# Shaping a minibinder against a YbaB/EbfC family protein

The target was a YbaB/EbfC family DNA-binding protein from Streptomyces.

Target sequence: MEDSVEQELQEALSEFARHRDALMRAQQDVAALSVTVRSKDRAVEVTVGAGGELNALRFLNDKHKEMSGQKLAAAVMETITAARTEVVARATEHLDSVAGIGSGLAMSGLEDLDLDAMLKSLGVEMPTDGANRGGGSRG

Starting binder: SIIIRILIKQITRFFKFFARYIIKVFEKKGKDEKELRRAMKEFLKDFYESLEILEKIQELLDKIFNNN

This is the structural model for those sequences.
């Protein structure tokens, strides 16, 4: 009986460590994202980083010389928007991989206990859903 | 944003699961309250580190939308 409970705890610890390691790797991969996108007519190429910052802007052919300033500016902004959308898509792919790992976590028995009461007896406060901490831009 | 909320919920459920089993193990072995509190603090540290990682990811994504 005690060995079975301890074995389940070790397995859960291992699963949690795998999930945290995957999340840390995803954060590193997201932070290293660099996306290069070309406009449809291939006149403009932009490179954006993980935060959407514009790191490079190139004109690939002479078509920009025959565009009005207004049209060229619009093409540049459209290309930047497309690159930023791609950064989000790639970041989401990394996070989806981590969520897949988390869906496999063993959760048996968790709902049987009043965890809030247990944590109070230890003097530990349980965060509700992490919104106050995980929100970043909200806090 | 939706995926980050999913990950927060997964981590929270995992923390609840772990906290229960840590307490259960110590009750079975004859509870040493100091060791139990220490083990729980270490696990809570890992939980907050996971939330901090998610916060960093959210901050990166927020920069994209703040450049509008």
């Amino acid at each position: 009986m005690e060995d079975s409970v301890e074995q389940e705890l070790q397995e859960a610890l291992s699963e949690f460590a795998r999930h945290r390691d995957a999340l840390m790797r995803a954060q590193q991969d997201v932070a290293a994202l660099s996306v290069t996108v070309r406009s449809k007519d291939r006149a403009v190429e932009v490179t954006v980083g993980a935060g959407g910052e514009l790191n490079a802007l190139r004109f690939l052919n002479d078509k920009h010389k025959e565009m009005s300033g207004q049209k060229l500016a619009a093409a540049v902004m459209e290309t930047i928007t497309a690159a930023r959308t791609e950064v989000v898509a790639r970041a989401t792919e990394h996070l989806d991989s981590v969520a897949g790992i988390g869906s496999g976590l063993a959760m048996s028995g968790l709902e049987d206990l009043d965890l809030d009461a247990m944590l109070k007896s230890l003097g530990v406060e349980m965060p509700t859903d992490g919104a106050n901490r995980g929100g970043g831009s909200r806090g | 944003s939706i995926i980050i909320r999913i990950l927060i919920k997964q981590i929270t459920r995992f923390f609840k699961f772990f906290a229960r089993y840590i307490i259960k193990v110590f009750e079975k072995k004859g509870k040493d309250e100091k060791e139990l509190r220490r083990a729980m603090k270490e696990f809570l540290k890992d939980f907050y580190e996971s939330l901090e990682i998610l916060e960093k990811i959210q901050e990166l994504l927020d920069k994209i939308f703040n450049n509008n």

Every structure and effect described here came from computational prediction, with nothing measured in a lab.

## The target's N-terminal helix

The first candidate changed binder Tyr21 to Leu in helix 1 and Met40 to Ser in helix 2. It was predicted to bind more tightly and became the incumbent. Tyr21 had hydrogen-bonded to target Glu8, whereas Leu lay against Glu8 and Leu9, and binder Lys24 picked up a salt bridge to Glu8. Ser40 lost Met's faint contact with target Leu119 and Val124. Nonpolar contact with Leu9 may have helped, though neither change was tested alone.

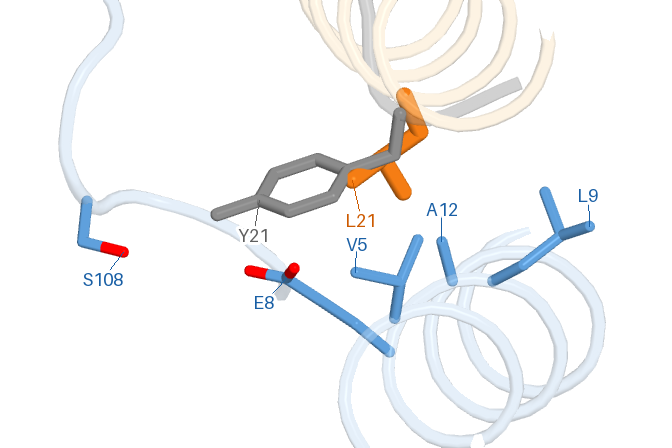
Binder Tyr21 to Leu near target Glu8 and Leu9, with the old side chain gray, the new one orange and target residues blue. These views use one predicted model apiece and draw its polar contacts as dashes; the description keeps to bonds found in a majority of the models.

With Asp46 changed to Thr in binder helix 2, the modelled complex was tighter, and the change was kept. Both side chains touched target Phe16 and Arg20, but Thr gave up the salt bridge to Arg20, which binder Ile53 now also contacted. A neutral side chain with a methyl group may suit the edge of an aromatic ring better than a carboxylate does.

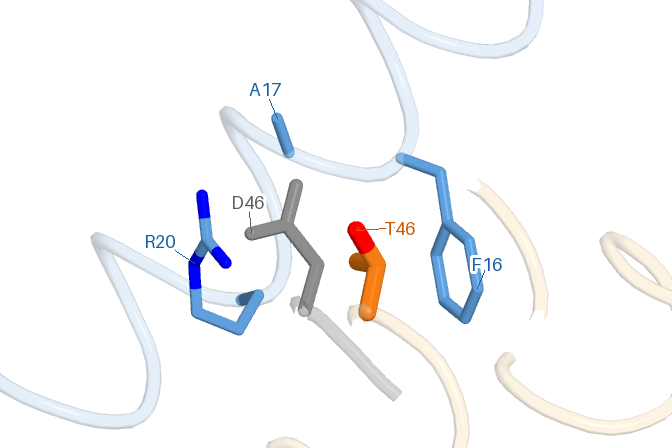
Binder Asp46 to Thr beside target Phe16 and Arg20.

## The patch around target Gly51

Changing Thr12 to Ile, Leu60 to Ile and Asn67 to Phe raised the binder's predicted affinity, and all three were carried forward. Late in helix 2, Ile60 retained Leu's contacts with target Val30 and Ala31 and added Ala50. Phe67 lost Asn's hydrogen bonds to target Gly51 and Arg84 but still rested against Gly52 and Arg84. Position 12, in helix 1, had no consistent contact either way. Better nonpolar coverage is a plausible explanation, but no single change can take the credit.

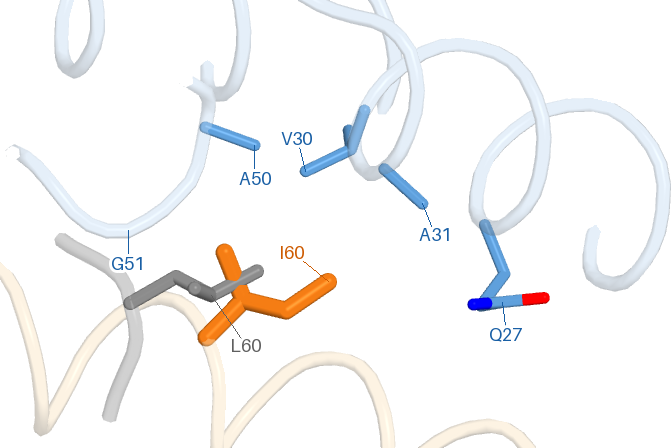
Binder Leu60 to Ile near target Val30, Ala31 and Ala50.

## The contacts of binder helix 1

Next came Leu7 to Met, Phe14 to Tyr and Lys29 to Gln, all in helix 1. Together they hurt predicted binding and were dropped. Met7 kept target Leu95 and Val98 but traded Ala99 for Leu23. Tyr14 held Phe's contacts with target Glu15, Phe16, His19 and Leu105 while losing Met107, and Gln29 only grazed Glu2, which Lys had touched. A flexible Met or an added hydroxyl may have fitted these largely nonpolar sites less well.

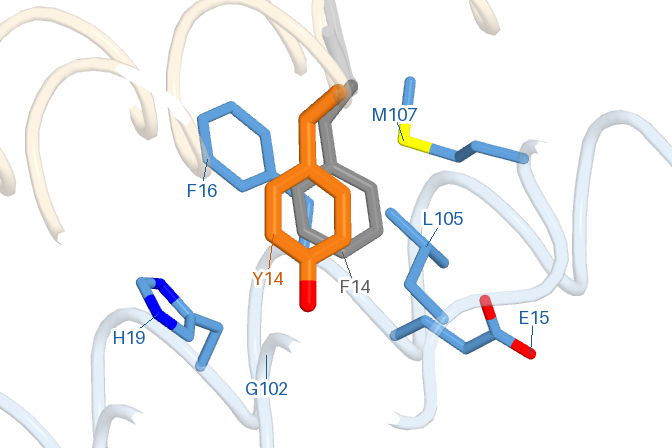
Binder Phe14 to Tyr among target Glu15, Phe16, His19, Leu105 and Met107.

When Lys16 to Arg and Lys24 to Arg were introduced into helix 1, predicted binding held steady, so the incumbent stayed. Arg16 brushed target Leu115 where Lys had leaned on Leu113, and Arg24 lost the salt bridge to target Glu8. That pairing apparently contributed little.

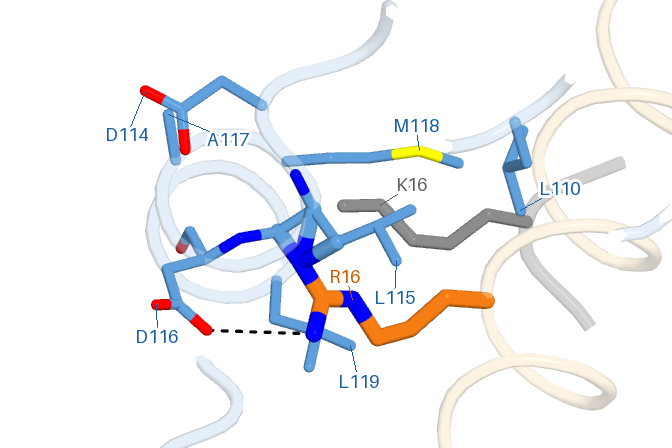
Binder Lys16 to Arg near target Leu110 and Leu115.

## Along binder helix 2

Another candidate combined Lys16 to Arg with Ile57 to Leu and Ile64 to Ala. The computed verdict was neutral, and none was adopted. Ala64 kept a backbone hydrogen bond to target Gly51 but shed Ile's packing against Ala50, Gly51, Val87 and Val88. Meanwhile, Leu57 added target Val30, Arg16 hydrogen-bonded to the backbone of target Glu111, and binder Phe65 reached Val88. These gains may have offset the smaller side chain.

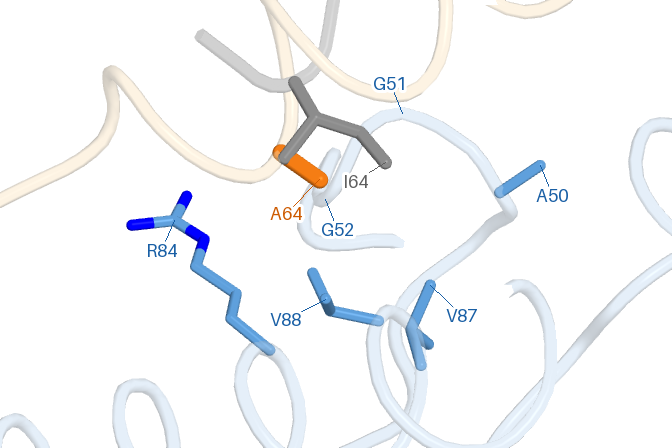
Binder Ile64 to Ala beside target Ala50, Gly51, Val87 and Val88.

With Glu35 to Val and Phe65 to Glu, at opposite ends of helix 2, the binder was expected to hold the target more tightly. This became the new incumbent. Glu35 had sat close to target Glu6, putting like charges together, and Val kept the contact without the charge. Position 65 had no lasting contact before or after. Relief of repulsion is the likeliest reading, although the changes were never separated.

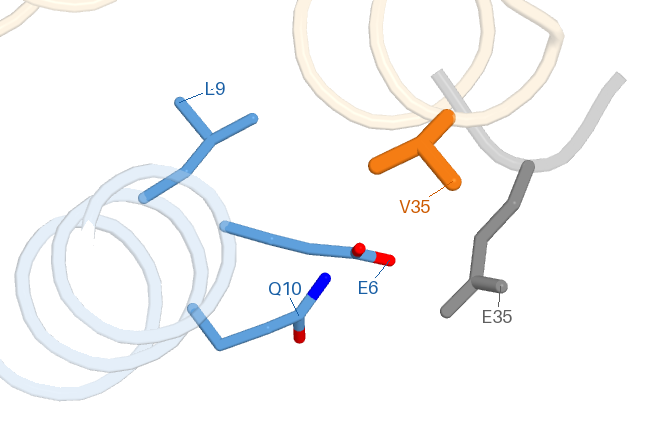
Binder Glu35 to Val next to target Glu6 and Leu9.

When Lys24 to Arg and Ile57 to Leu were introduced, the modelled complex was about as tight as before, and both were left out. Arg24 turned a glancing contact with target Glu8 into a salt bridge. Leu57 again added target Val30 to Ile's contacts with Gln27 and Leu95. Extra contacts did not guarantee a predicted gain.

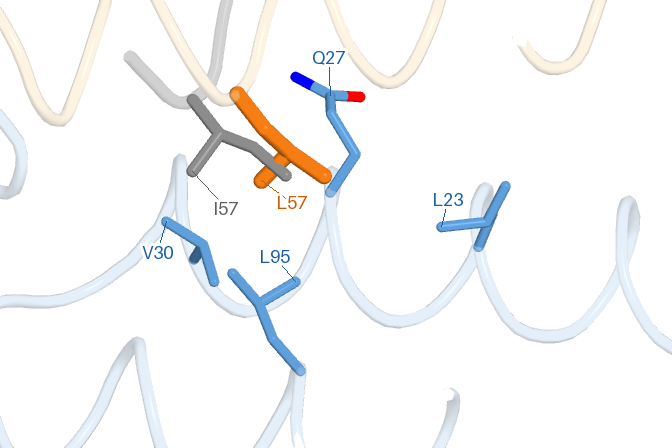
Binder Ile57 to Leu near target Gln27, Val30 and Leu95.

## The middle of the interface

Changing Phe14 to Leu in helix 1 and Ala39 to Glu in helix 2 lowered the binder's predicted affinity, and the incumbent stood. Leu14 kept target Phe16, His19 and Leu105, exchanging Glu15 for Met107. Glu39 touched target Leu9, as Ala had. Losing the aromatic ring could have been costly, as could placing a charge against a leucine.

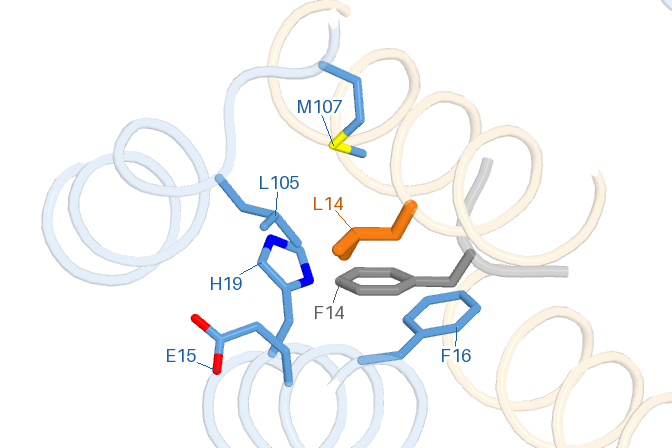
Binder Phe14 to Leu near target Phe16, His19 and Leu105.

Then came Ile22 to Leu in helix 1 and Ile57 to Thr in helix 2. They left predicted binding about the same and were not kept. Leu22 lost a marginal contact with target Leu9, while Thr57 let go of target Gln27 but stayed against Leu95. Position 57 seemed to tolerate a smaller, more polar residue.

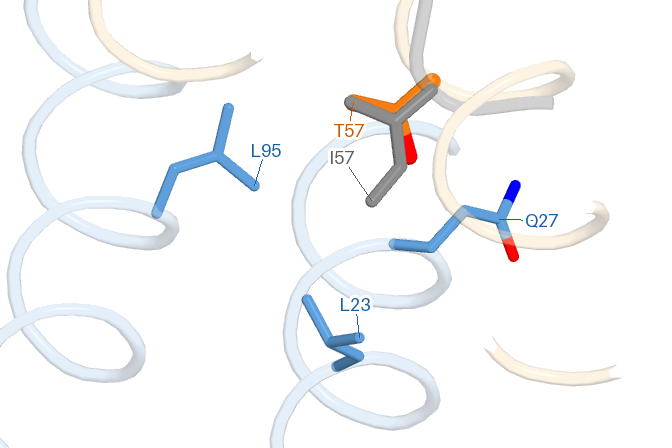
Binder Ile57 to Thr near target Gln27 and Leu95.

## Helix 1 and the target's C-terminal stretch

When Phe15 to Tyr, Lys16 to Arg and Lys24 to Arg went into the incumbent, computed binding hardly moved, so nothing was retained. Tyr15 reached target Leu115, where Phe had had no regular partner. Arg16 shifted from target Leu113 and Leu115 to Leu110 and Glu111, and Arg24 lost Lys's slight contact with target Val5 and Glu8. These contacts appeared easy to exchange.

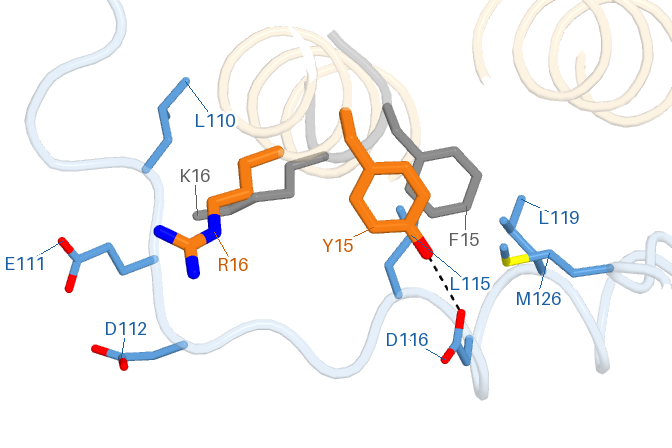
Binder Lys16 to Arg and Phe15 to Tyr near target Leu110, Glu111 and Leu115.

The next candidate carried Leu7 to Gln, Gln10 to Asn and Lys16 to Arg. The predicted verdict was a loss, and it was set aside. Gln7 hydrogen-bonded to target His19 and the Leu95 backbone, but brought a polar group to where Leu had nestled against Leu95, Val98 and Ala99. The shorter Asn10 kept its hydrogen bond to the target Ala99 backbone while losing His19 and Gly102. Arg16 only skimmed target Glu111 and Leu115. Since Arg16 had appeared in neutral candidates, positions 7 and 10 are the likelier causes.

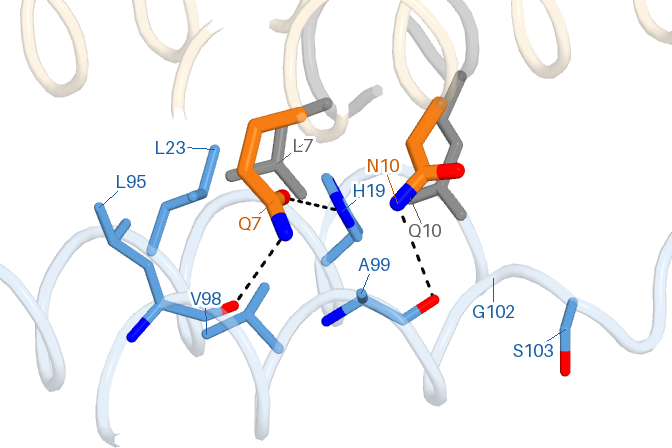
Binder Leu7 to Gln and Gln10 to Asn near target His19, Leu95, Val98 and Ala99.

With Lys16 to Arg alone, the binder was predicted to bind much like the incumbent, which remained in place. Arg kept target Leu115 and lost Leu113. Both residues offer a long aliphatic stem and a positive tip, which may explain why either served.

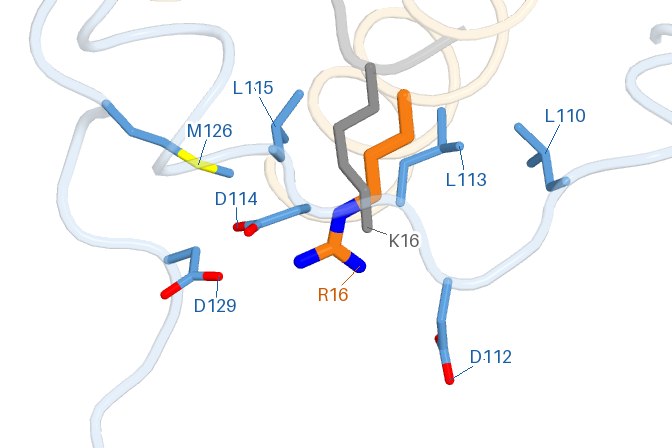
Binder Lys16 to Arg near target Leu113 and Leu115.

When Ile11 to Val and Phe15 to Tyr were introduced, the modelled complex was no different in strength, and neither was carried forward. Val11 still touched target Phe16 despite being a carbon smaller. Position 15 made no persistent contact as Phe or Tyr, so the hydroxyl presumably had little to affect.

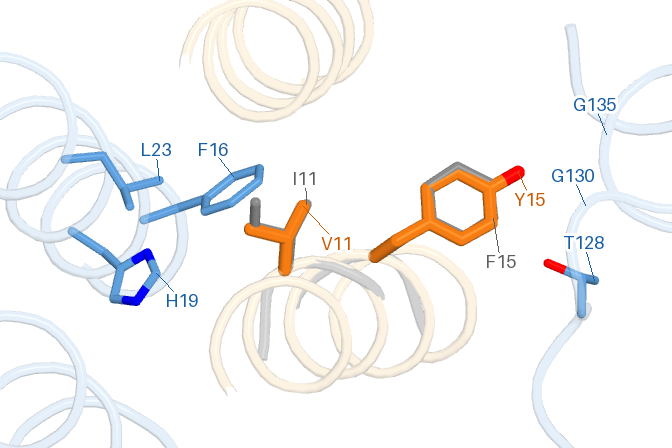
Binder Ile11 to Val and Phe15 to Tyr, with the old binder laid onto the new pose and target Phe16, His19 and Leu23 shown.

## Binder position 67 and the target's Phe16 face

Changing Ile12 to Met and Phe67 to Leu left the binder's expected affinity essentially unchanged, and the incumbent was kept. Position 12 remained without a regular target partner. Leu67 covered target Gly52 and Arg84 as Phe had, suggesting that this spot did not need a ring.

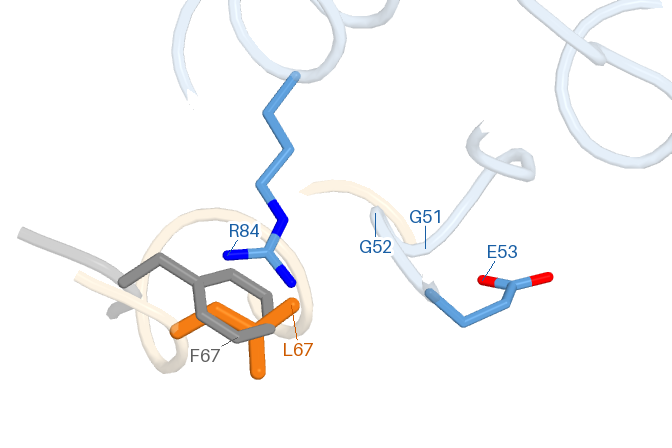
Binder Phe67 to Leu beside target Gly52 and Arg84.

Now consider Phe18 to Pro, Phe47 to Gln and Phe67 to Met. These hurt predicted binding severely and were discarded. The complex could not be modelled reliably, so the new contacts are unknown. In the incumbent, Phe18 had rested on target Leu9 and Leu13, Phe47 on Phe16, and Phe67 on Gly52 and Arg84. Proline lacks the backbone NH that a helix relies on and may have disrupted helix 1, while Gln47 removed an aromatic partner for target Phe16. Their individual effects cannot be told apart.

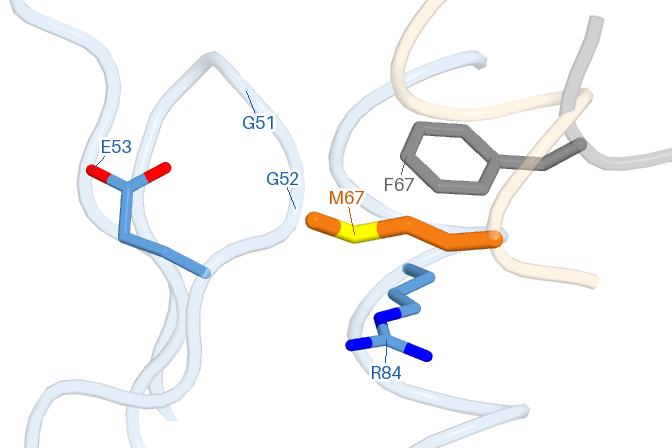
Binder Phe67 to Met, shown with target Gly52 and Arg84.

## The margins of the interface

When Leu44 to Asn was introduced into helix 2, predicted binding held level, and Leu stayed. Neither side chain engaged the target consistently, which probably explains the indifference.

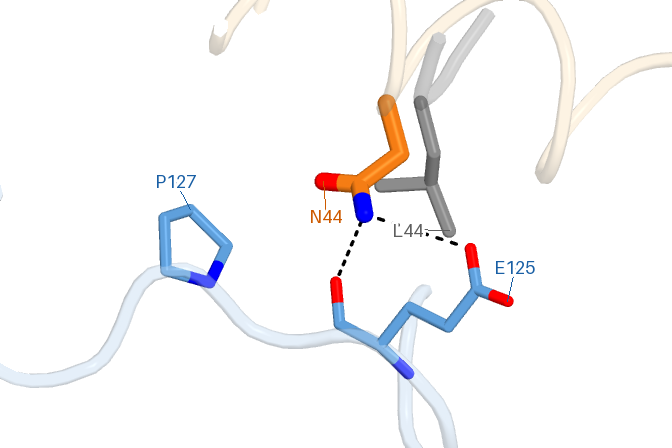
Binder Leu44 to Asn, shown with target Glu125 and Pro127.

Lys24 to Arg was also tried alone. The computed verdict was neutral, leaving the incumbent in place. Arg formed a salt bridge to target Glu8, where Lys had only brushed Val5 and Glu8. Salt bridges exposed to water often add little, which may apply here.

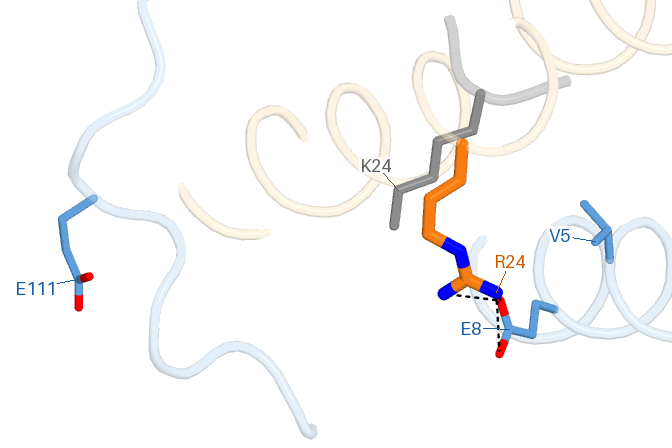
Binder Lys24 to Arg near target Val5 and Glu8.

## What this target wants from a binder

The best design was the seventh candidate, predicted to bind far better than the start, with a confidently modelled interface. It carried Thr12 to Ile, Tyr21 to Leu, Glu35 to Val, Met40 to Ser, Asp46 to Thr, Leu60 to Ile, Phe65 to Glu and Asn67 to Phe.

Final binder: SIIIRILIKQIIRFFKFFARLIIKVFEKKGKDEKVLRRASKEFLKTFYESLEILEKIQEILDKIENFN

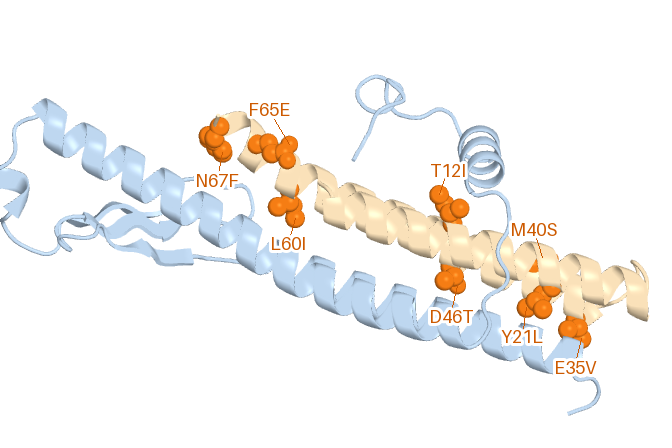
The whole final complex, with the target pale blue, the binder pale orange and side chains that differ from the start as orange spheres.

The predictions favor broad nonpolar coverage of the target's N-terminal helix. Binder Phe18, Leu21 and Ala39 met target Leu9, while Phe14, Phe43 and Phe47 gathered around target Phe16. Neutral Thr is preferred to Asp at binder position 46, the only gain traced to a single change, and uncharged Val35 appears to suit the spot beside target Glu6.

Elsewhere, they favor binder Leu7 against target Leu95, Val98 and Ala99, with Gln10 long enough to reach both His19 and the Ala99 backbone. Near the target's Gly51 loop, Ile60 and a bulky nonpolar residue at 67 fitted well. Binder positions 12, 15, 16, 24, 44 and 57 tolerated the alternatives tried.

With the caution that these lessons come from combined changes, the predictions argue against proline within helix 1, replacing Leu7 or Phe14, shortening Gln10, polar residues at 39 or 47, and a negative charge facing target Glu6.